# Reading the interface between a nanobody and a ferredoxin-type domain

The target was a 4Fe-4S ferredoxin-type, iron-sulphur binding domain from Syntrophomonadaceae, and the binder was a nanobody. All structures and binding effects here were computed rather than measured, so they may be mistaken.

Target sequence: MKVVAWTEYCLGCGLCEIYCAAQHDGYNGNVLKIFKKGRPMHRSRLLKAEQGTWLNTCMHCTHAPCINGCISGAIKRDPNGIVYVDYERCVGCYSCVMLCPHGHVRPWSERHQVLKCDLCRDTGLPSCVANCPNGALQLVD

Starting nanobody: QVQLQESGGGLVQAGGSLRLSCAASGSTLTNYYMTWYRQAPGKQREWVATMNSQTLRLYASSVEGRFTLSRDNAKNTVYLQMNSLKPEDTAVYYCNLNLNNVQYWGQGTQVTVSS

The two are predicted to dock like this:
């Protein structure tokens, strides 16, 4: 499964990035706290081009190059098929950044690790989907 | 306005089964996400399972293989079939409906699994 972005409905507001950052790294969804240590560290990133604006988010590929290339075994798949990073194991080698053909994994230089969407696993609905004001994001199979 | 009513909770022996229902009134259920959460005394609410109006079905690892989501569109009702129940499944179960990016909550139904 994955989040699908519909450019026709995207307002370009950036709330999806805000709530993505707030849902991770101990903030518990508190959007007021994500600016305390600088810029919010969102996993998915809003992209802009002439054809429109959309959220660029991990596809959780069936044959994930990031899993196969992760030297520490930090990138795993759960029973729902969600590909995620175990940050206790991630050593920041960036192989997954280079191997992802979609650019869905980014360096996290401040922590010497990586930023990757995990569909907000264990929450029931990705925070970007739940908080998109114009319904431009859908969680699909 | 949309209202949710959970039902089907109760007391059951370990290894038993229950089926929870979440009935929606006040709107036709189309293009939605329905999520079950549970909260045991003294613990944080945890996610149990999620479905959408189509084929999406997700389960928390603690319930995968034991719990199954289904729906009856004619009754605007979704179901959580809980099999092989364990004492750690004891909690108040809540349904949450995300419809057009608005969230609605039910009042909860108690499930108690005795050993």
């Amino acid at each position: 499964m994955k989040v699908v972005a519909w450019t026709e409905y995207c307002l370009g507001c950036g709330l999806c990035e805000i709530y993505c950052a707030a849902q991770h790294d101990g903030y518990n969804g508190n959007v007021l706290k994500i600016f305390k240590k600088g810029r919010p560290m969102h996993r998915s990133r809003l992209l802009k081009a002439e054809q429109g604006t959309w959220l660029n988010t991990c596809m959780h590929c069936t044959h994930a190059p990031c899993i196969n290339g992760c030297i520490s075994g930090a990138i795993k798949r759960d029973p729902n098929g969600i590909v995620y990073v175990d940050y206790e194991r991630c050593v920041g080698c960036y192989s997954c950044v280079m191997l992802c053909p979609h650019g869905h994994v980014r360096p996290w230089s401040e922590r010497h690790q990586v930023l990757k969407c995990d569909l907000c696993r264990d929450t029931g609905l990705p925070s970007c989907v739940a908080n998109c004001p114009n319904g431009a994001l859908q969680l699909v199979d | 306005q949309v209202q949710l009513q959970e039902s089907g909770g109760g007391l059951v022996q370990a290894g038993g089964s229950l089926r929870l229902s979440c009935a929606a009134s006040g709107s036709t259920l189309t293009n939605y996400y329905m999520t079950w959460y549970r909260q045991a005394p003294g613990k944080q609410r945890e996610w149990v399972a999620t479905m959408n109006s189509q084929t999406l079905r997700l389960y928390a690892s603690s319930v995968e293989g034991r719990f199954t989501l289904s729906r009856d569109n004619a009754k605007n009702t979704v179901y959580l079939q809980m099999n092989s129940l364990k004492p750690e499944d004891t909690a108040v179960y809540y349904c949450n409906l995300n419809l057009n990016n608005v969230q609605y909550w039910g009042q909860g139904t108690q499930v108690t699994v005795s050993s």

The site comprised the helices, loops and strand of the target's C-terminal stretch, R121 to D141, together with M1 and N80. Numbering runs sequentially along each chain, not by an antibody scheme.

At the start, the binder's framework residues Y37 and W47 met the target's D122–G124 segment. CDR1 reached the target's L125, V129 and L139, CDR2 spanned M1, N80, G124, L139 and D141, and CDR3 touched L125 and C132. Each design was built on and compared with the incumbent, the best so far. Substitutions always refer to the binder.

## 1. L56K

As I read the prediction, L56K was a large loss for binding. The CDR2 leucine had rested against the target's M1, L139 and D141, whereas the lysine variant could not be placed reliably. Lysine might seem a natural partner for D141, but the greasy M1 and L139 probably suited leucine better. The starting design remained the incumbent.

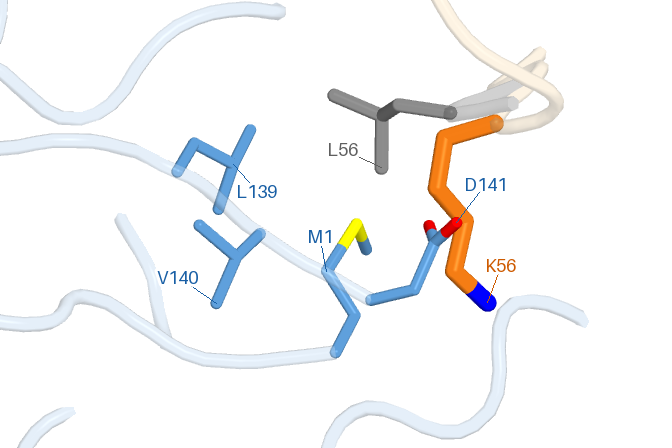
L56K beside target M1, L139, V140 and D141, with the old side chain gray, the new one orange and the target's residues blue. Each close-up shows one of several predicted models, with close polar atoms joined by dashes; the text goes by what most predictions agree on, which may be fewer bonds.

## 2. T55E+Y59H

Applied to the incumbent, T55E+Y59H was predicted to disfavor binding strongly, and was dropped. In CDR2, T55 had only grazed the target's D141, and glutamate found no stable partner. H59 kept the backbone hydrogen bond to target N80, and binder N52 gained a bond to the target's L139 backbone. These contacts did not explain the loss, though repulsion between E55 and D141 was conceivable.

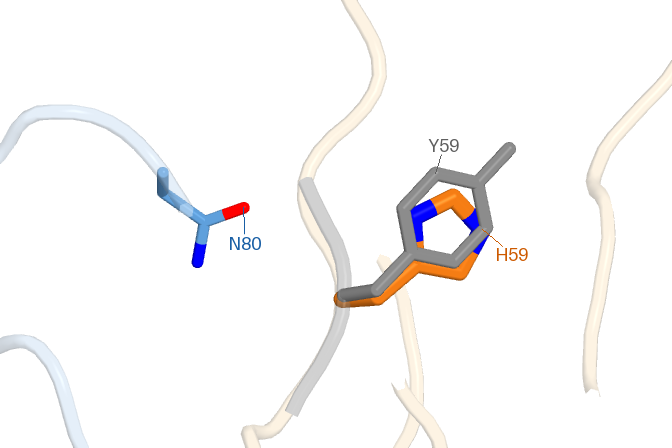
Y59H beside target N80.

## 3. L56Y+Y59H

For L56Y+Y59H, the model expected binding to fall steeply. No dependable arrangement emerged to replace L56's contacts with target M1, L139 and D141 or Y59's bond to N80. Tyrosine may have been too bulky for the leucine's place, but the histidine could also have contributed. Neither was kept.

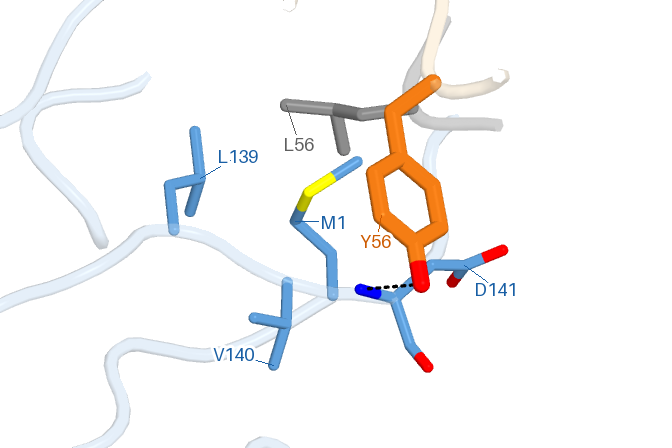
L56Y beside target M1, L139, V140 and D141.

## 4. Y59F+N101L

Y59F+N101L had a roughly neutral influence on predicted binding, so the incumbent stood. F59 still bonded to target N80, as one would expect when the bond comes from the main chain. In CDR3, N101's hydrogen bond to the target's C132 backbone gave way to leucine packing against C132 and P133, apparently a fair exchange.

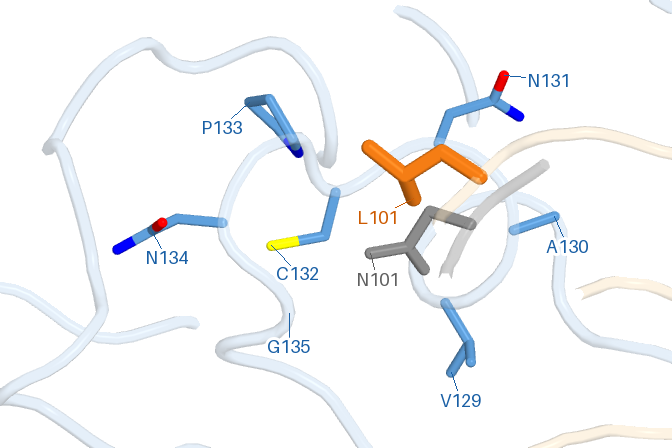
N101L beside the target's V129–G135 stretch.

## 5. L56Y+L58V

To my eye, L56Y+L58V was a heavy loss for predicted binding, and it went no further. Both CDR2 leucines had leaned on the target's M1, with L58 also reaching N80. With one enlarged and the other shortened, the binder's position became uncertain, perhaps because the pair no longer fitted around the methionine.

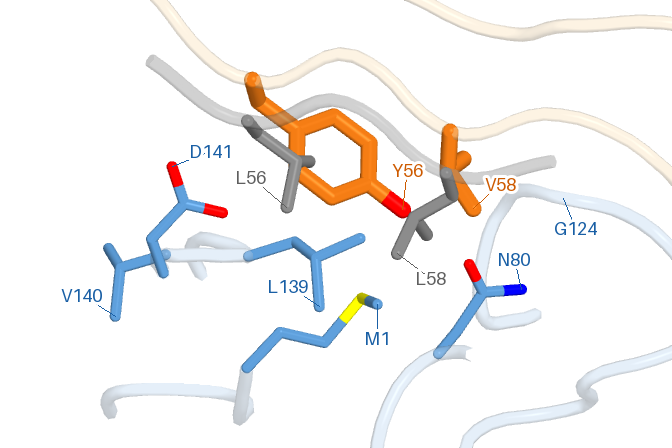
L56Y+L58V beside target M1, N80, G124, L139 and D141.

## 6. L56K+N101F

Introduced into the incumbent, L56K+N101F sharply disfavored modelled binding and was discarded. It gave up the leucine beside target M1 and L139 and the asparagine bonded to C132, and yielded no trustworthy complex. L56K had done similar damage alone, so this said little about phenylalanine except that it offered no rescue.

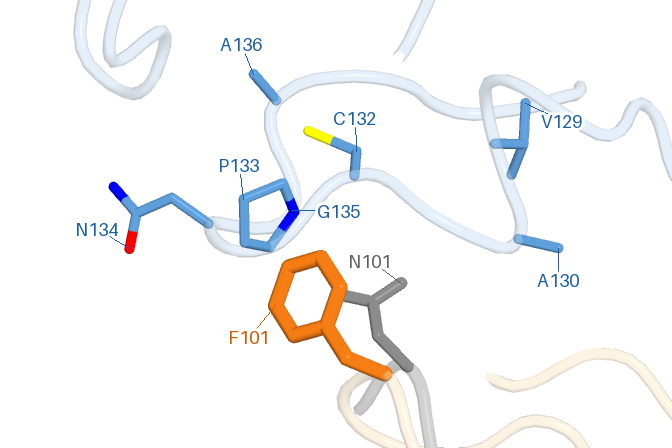
N101F, laid onto the earlier design's pose, beside target V129, A130 and C132–A136.

## 7. T50I+L56F

With T50I+L56F, binding was expected to drop a long way, and the incumbent stayed. T50 in CDR2 had touched the target's G124 and hydrogen-bonded to its backbone. Isoleucine has no hydroxyl for that bond, while phenylalanine put a rigid ring where L56 had met M1 and L139. Either could account for the absence of a settled binding mode.

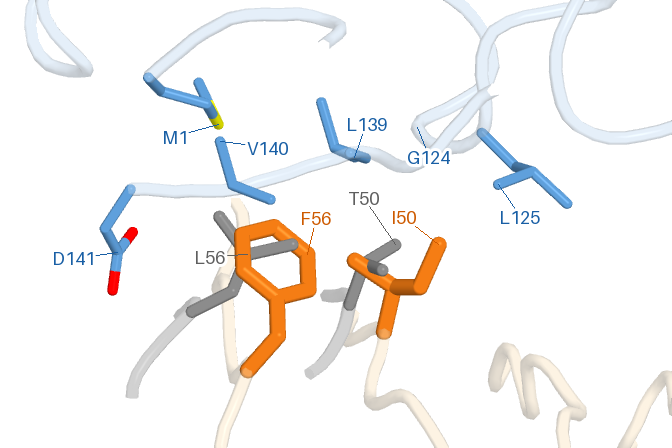
T50I+L56F beside target M1, G124, L125, L139 and D141.

## 8. L58F

Within the binding region, L58F favored predicted binding to the target. Phenylalanine preserved the leucine's contacts with target M1 and N80 and also reached L139. The larger ring seemed to cover more of this hydrophobic patch, and this design became the incumbent.

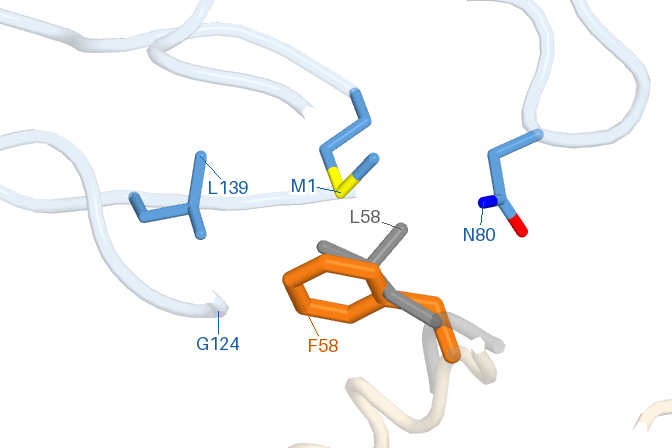
L58F beside target M1, N80, G124 and L139.

## 9. L56H

The way I see it, L56H was a major loss for computed binding. Exchanging the leucine against target M1, L139 and D141 for histidine left the binder without a credible placement. A flat, polar ring was presumably a poor match for that largely nonpolar surface, and leucine was retained.

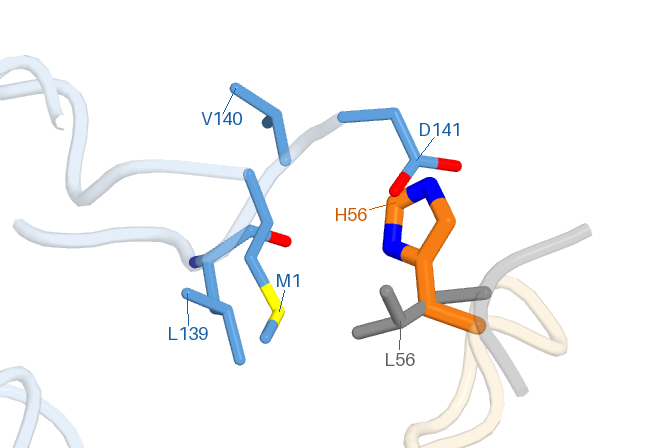
L56H beside target M1, L139, V140 and D141.

## 10. Y33H+Y59L

On the incumbent, Y33H+Y59L was predicted to disfavor binding severely and was set aside. Y33 in CDR1 had lain against the target's L125, V129 and L139 and bonded to the L139 backbone, while Y59 had held N80. The variant's interface could not be resolved. Histidine may have been too polar for that patch, although Y59L was not tested separately.

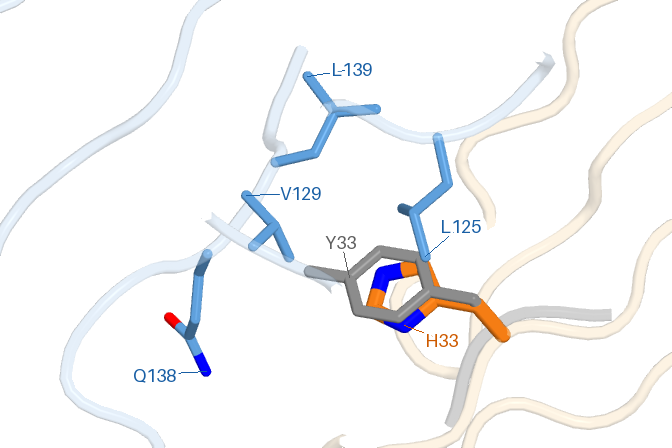
Y33H, laid onto the earlier design's pose, beside target L125, V129, Q138 and L139.

## 11. T55Y+L56E

For T55Y+L56E, the model expected a large fall in binding, and neither was adopted. In the incumbent, T55 hydrogen-bonded to target D141, but tyrosine made no lasting contact. E56 bonded to the D141 backbone and abandoned M1 and L139. The binder shifted, losing the packing of T50, F58 and N101 against target G124, N80 and C132, respectively. The new bond seemed poor compensation.

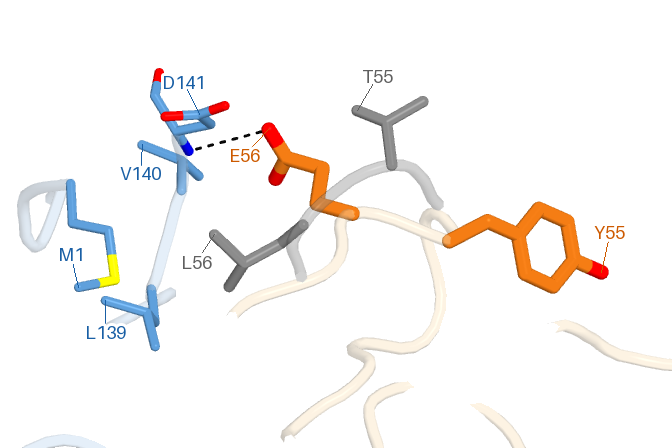
T55Y+L56E beside target M1, L139, V140 and D141.

## 12. F58Y+N100R

F58Y+N100R favored binding in the prediction and became the incumbent. Y58 stayed against target M1 and L139, let go of N80 and hydrogen-bonded to the G124 backbone, a bond made possible by its added hydroxyl. In CDR3, N100 had lacked a regular partner, whereas the longer arginine bonded to the target's N134 backbone. L56 lost touch with D141. Either new bond, or both, may have supplied the gain.

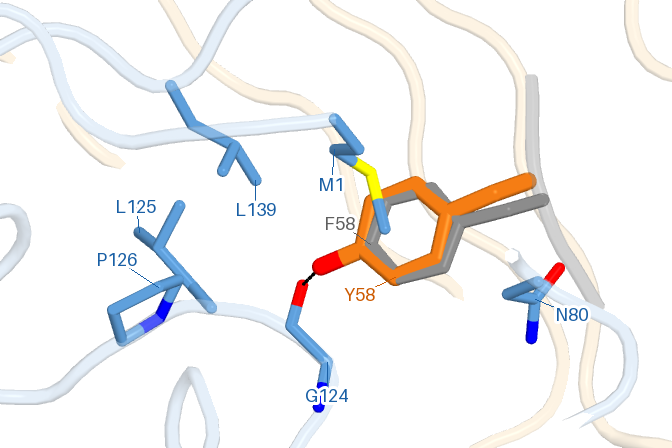
F58Y beside target M1, N80, G124, L125, P126 and L139.

## 13. L56Y

In my reading, L56Y was a large predicted loss for binding, so leucine stayed. Tyrosine kept target M1 and L139 and added V140 and D141, but its neighbors paid. Y58 lost L139 and traded its bond to the G124 backbone for one to the N80 backbone, while Y59 lost its bond to N80. The ring apparently won its extra contacts by unsettling the rest of CDR2.

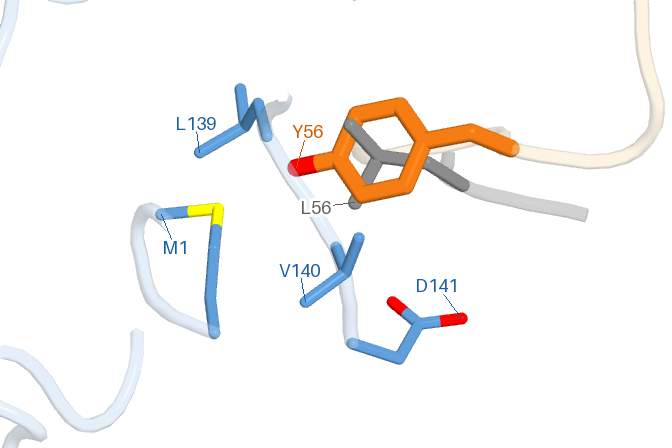
L56Y beside target M1, L139, V140 and D141.

## 14. Y58S+R100P

Applied to the incumbent, Y58S+R100P greatly disfavored computed binding and was rejected. No convincing complex formed. Serine was probably too short to cover target M1 and L139 or reach G124, and proline could not reproduce arginine's bond to N134 and may have constrained CDR3. Their separate costs were unknown.

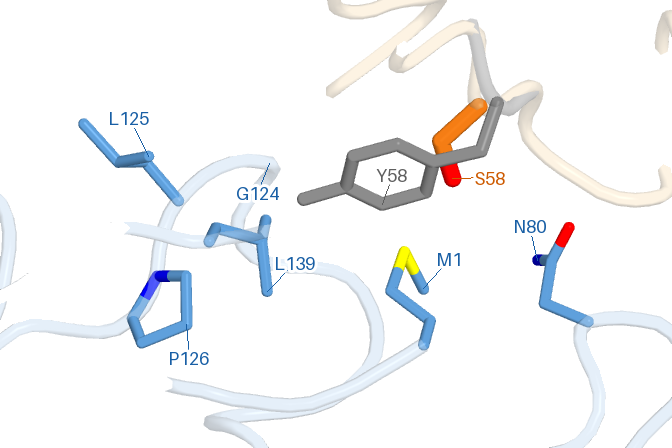
Y58S, laid onto the earlier design's pose, beside target M1, N80, G124, L125, P126 and L139.

## 15. Y33L+N52F

For Y33L+N52F, binding was expected to fall sharply, and the incumbent was unchanged. Y33 had covered target L125, V129 and L139, while N52 in CDR2 had just brushed L139. The variant found no reliable position. Leucine removed a hydrogen-bonding group and phenylalanine added bulk near L139, but this design could not tell which mattered.

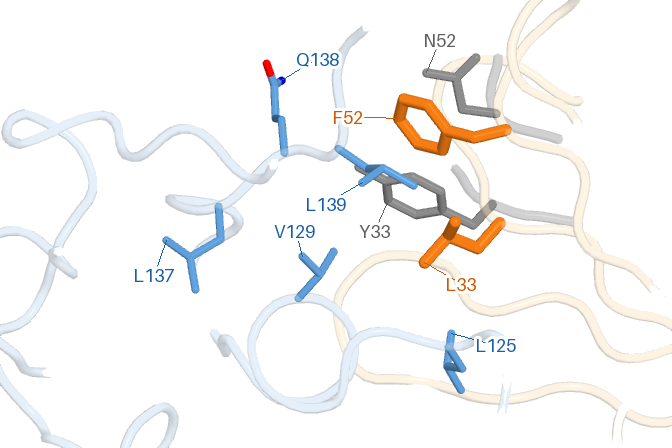
Y33L+N52F beside target L125, V129, L137, Q138 and L139.

## 16. Y33F+R57K

Y33F+R57K disfavored predicted binding to the target and was not kept. F33 retained target L125, V129 and L139 but, lacking a hydroxyl, lost the bond to the L139 backbone. Neither arginine nor lysine at CDR2 position 57 engaged the target steadily. Y58 gained packing against G124, while R100 lost its bond to N134. The unreplaced hydrogen bonds may have caused the decline.

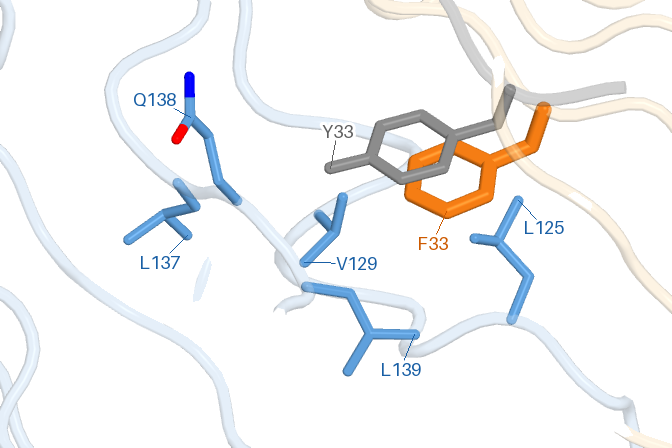
Y33F beside target L125, V129, L137, Q138 and L139.

## 17. L56T+N101H

As I see the prediction, L56T+N101H was a loss for binding, and the incumbent held. The shorter threonine touched target D141 but left M1 and L139. Histidine lay against target N131 and P133, as N101 had in the incumbent, and Y58 added contact with G124. The lost hydrophobic packing at position 56 was the likelier cause.

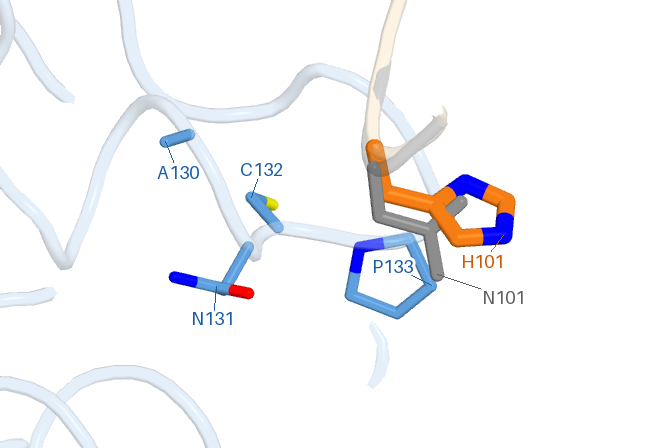
N101H beside target A130, N131, C132 and P133.

## 18. Y33L+L99R

Applied to the incumbent, Y33L+L99R was predicted to favor binding, and both were kept. L33 retained target L125 and L139 but gave up V129 and the backbone bond. CDR3 position 99 made no persistent contact as leucine or arginine. Elsewhere, binder N31 gained a hydrogen bond to target Q138, N52 to the L139 backbone and T55 to D141, while N98 and R100 lost theirs to the A130 and N134 backbones.

The smaller leucine may have let CDR1 and CDR2 settle against the target's terminal strand, though an indirect effect of R99 was also possible. N52's new role suggested why Y33L had fared so differently alongside N52F: phenylalanine could not take over the bond to L139.

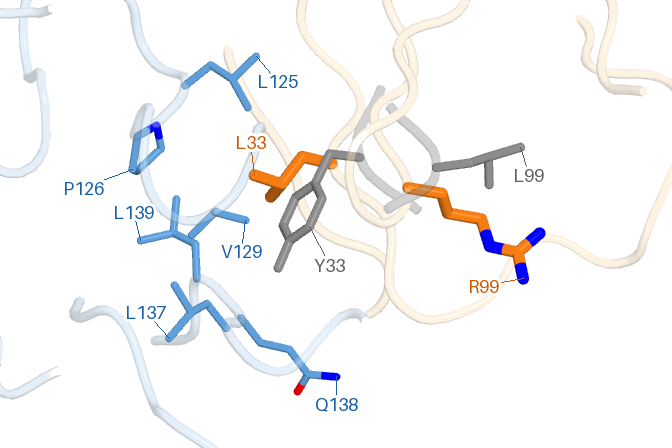
Y33L+L99R beside target L125, P126, V129, L137, Q138 and L139.

## What the target wants from a binder

Design 18 was the best overall, carrying Y33L, L58Y, L99R and N100R. Its predicted binding was far better than the start's, and its interface was modelled with confidence.

Final nanobody: QVQLQESGGGLVQAGGSLRLSCAASGSTLTNYLMTWYRQAPGKQREWVATMNSQTLRYYASSVEGRFTLSRDNAKNTVYLQMNSLKPEDTAVYYCNLNRRNVQYWGQGTQVTVSS

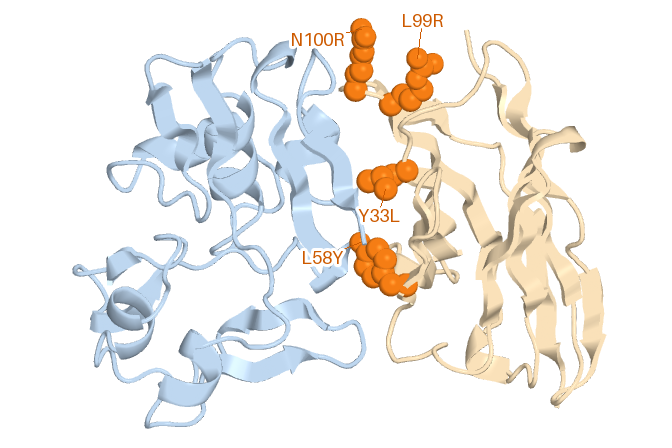
The whole final complex, with the target pale blue, the binder pale orange and the side chains that differ from the start as orange spheres.

The predictions favored hydrophobic cover for the target's M1, L125 and L139. On the binder, that meant leucine at 56, an aromatic ring at 58, where tyrosine also bonded to target G124, and tyrosine or leucine at 33, the latter in company with N52 and R99.

Around that core, the favored design used polar side chains: N31, N52 and T55 along the target's Q138–D141 strand, and Y37 and T50 on the T123–G124 backbone, with W47 packed alongside. Y59 held target N80 through its main chain, while N98, R100 and N101 lay along L125 and the A130–N134 stretch. Several of these were never varied, so their importance was inferred from contacts alone.

Above all, the predictions argued against replacing L56, since every design with a charged, aromatic or smaller polar residue there lost ground. More tentatively, because these came only in pairs, they discouraged shrinking position 58, histidine or phenylalanine at 33, and removing the small polar side chains at 50, 52 and 55.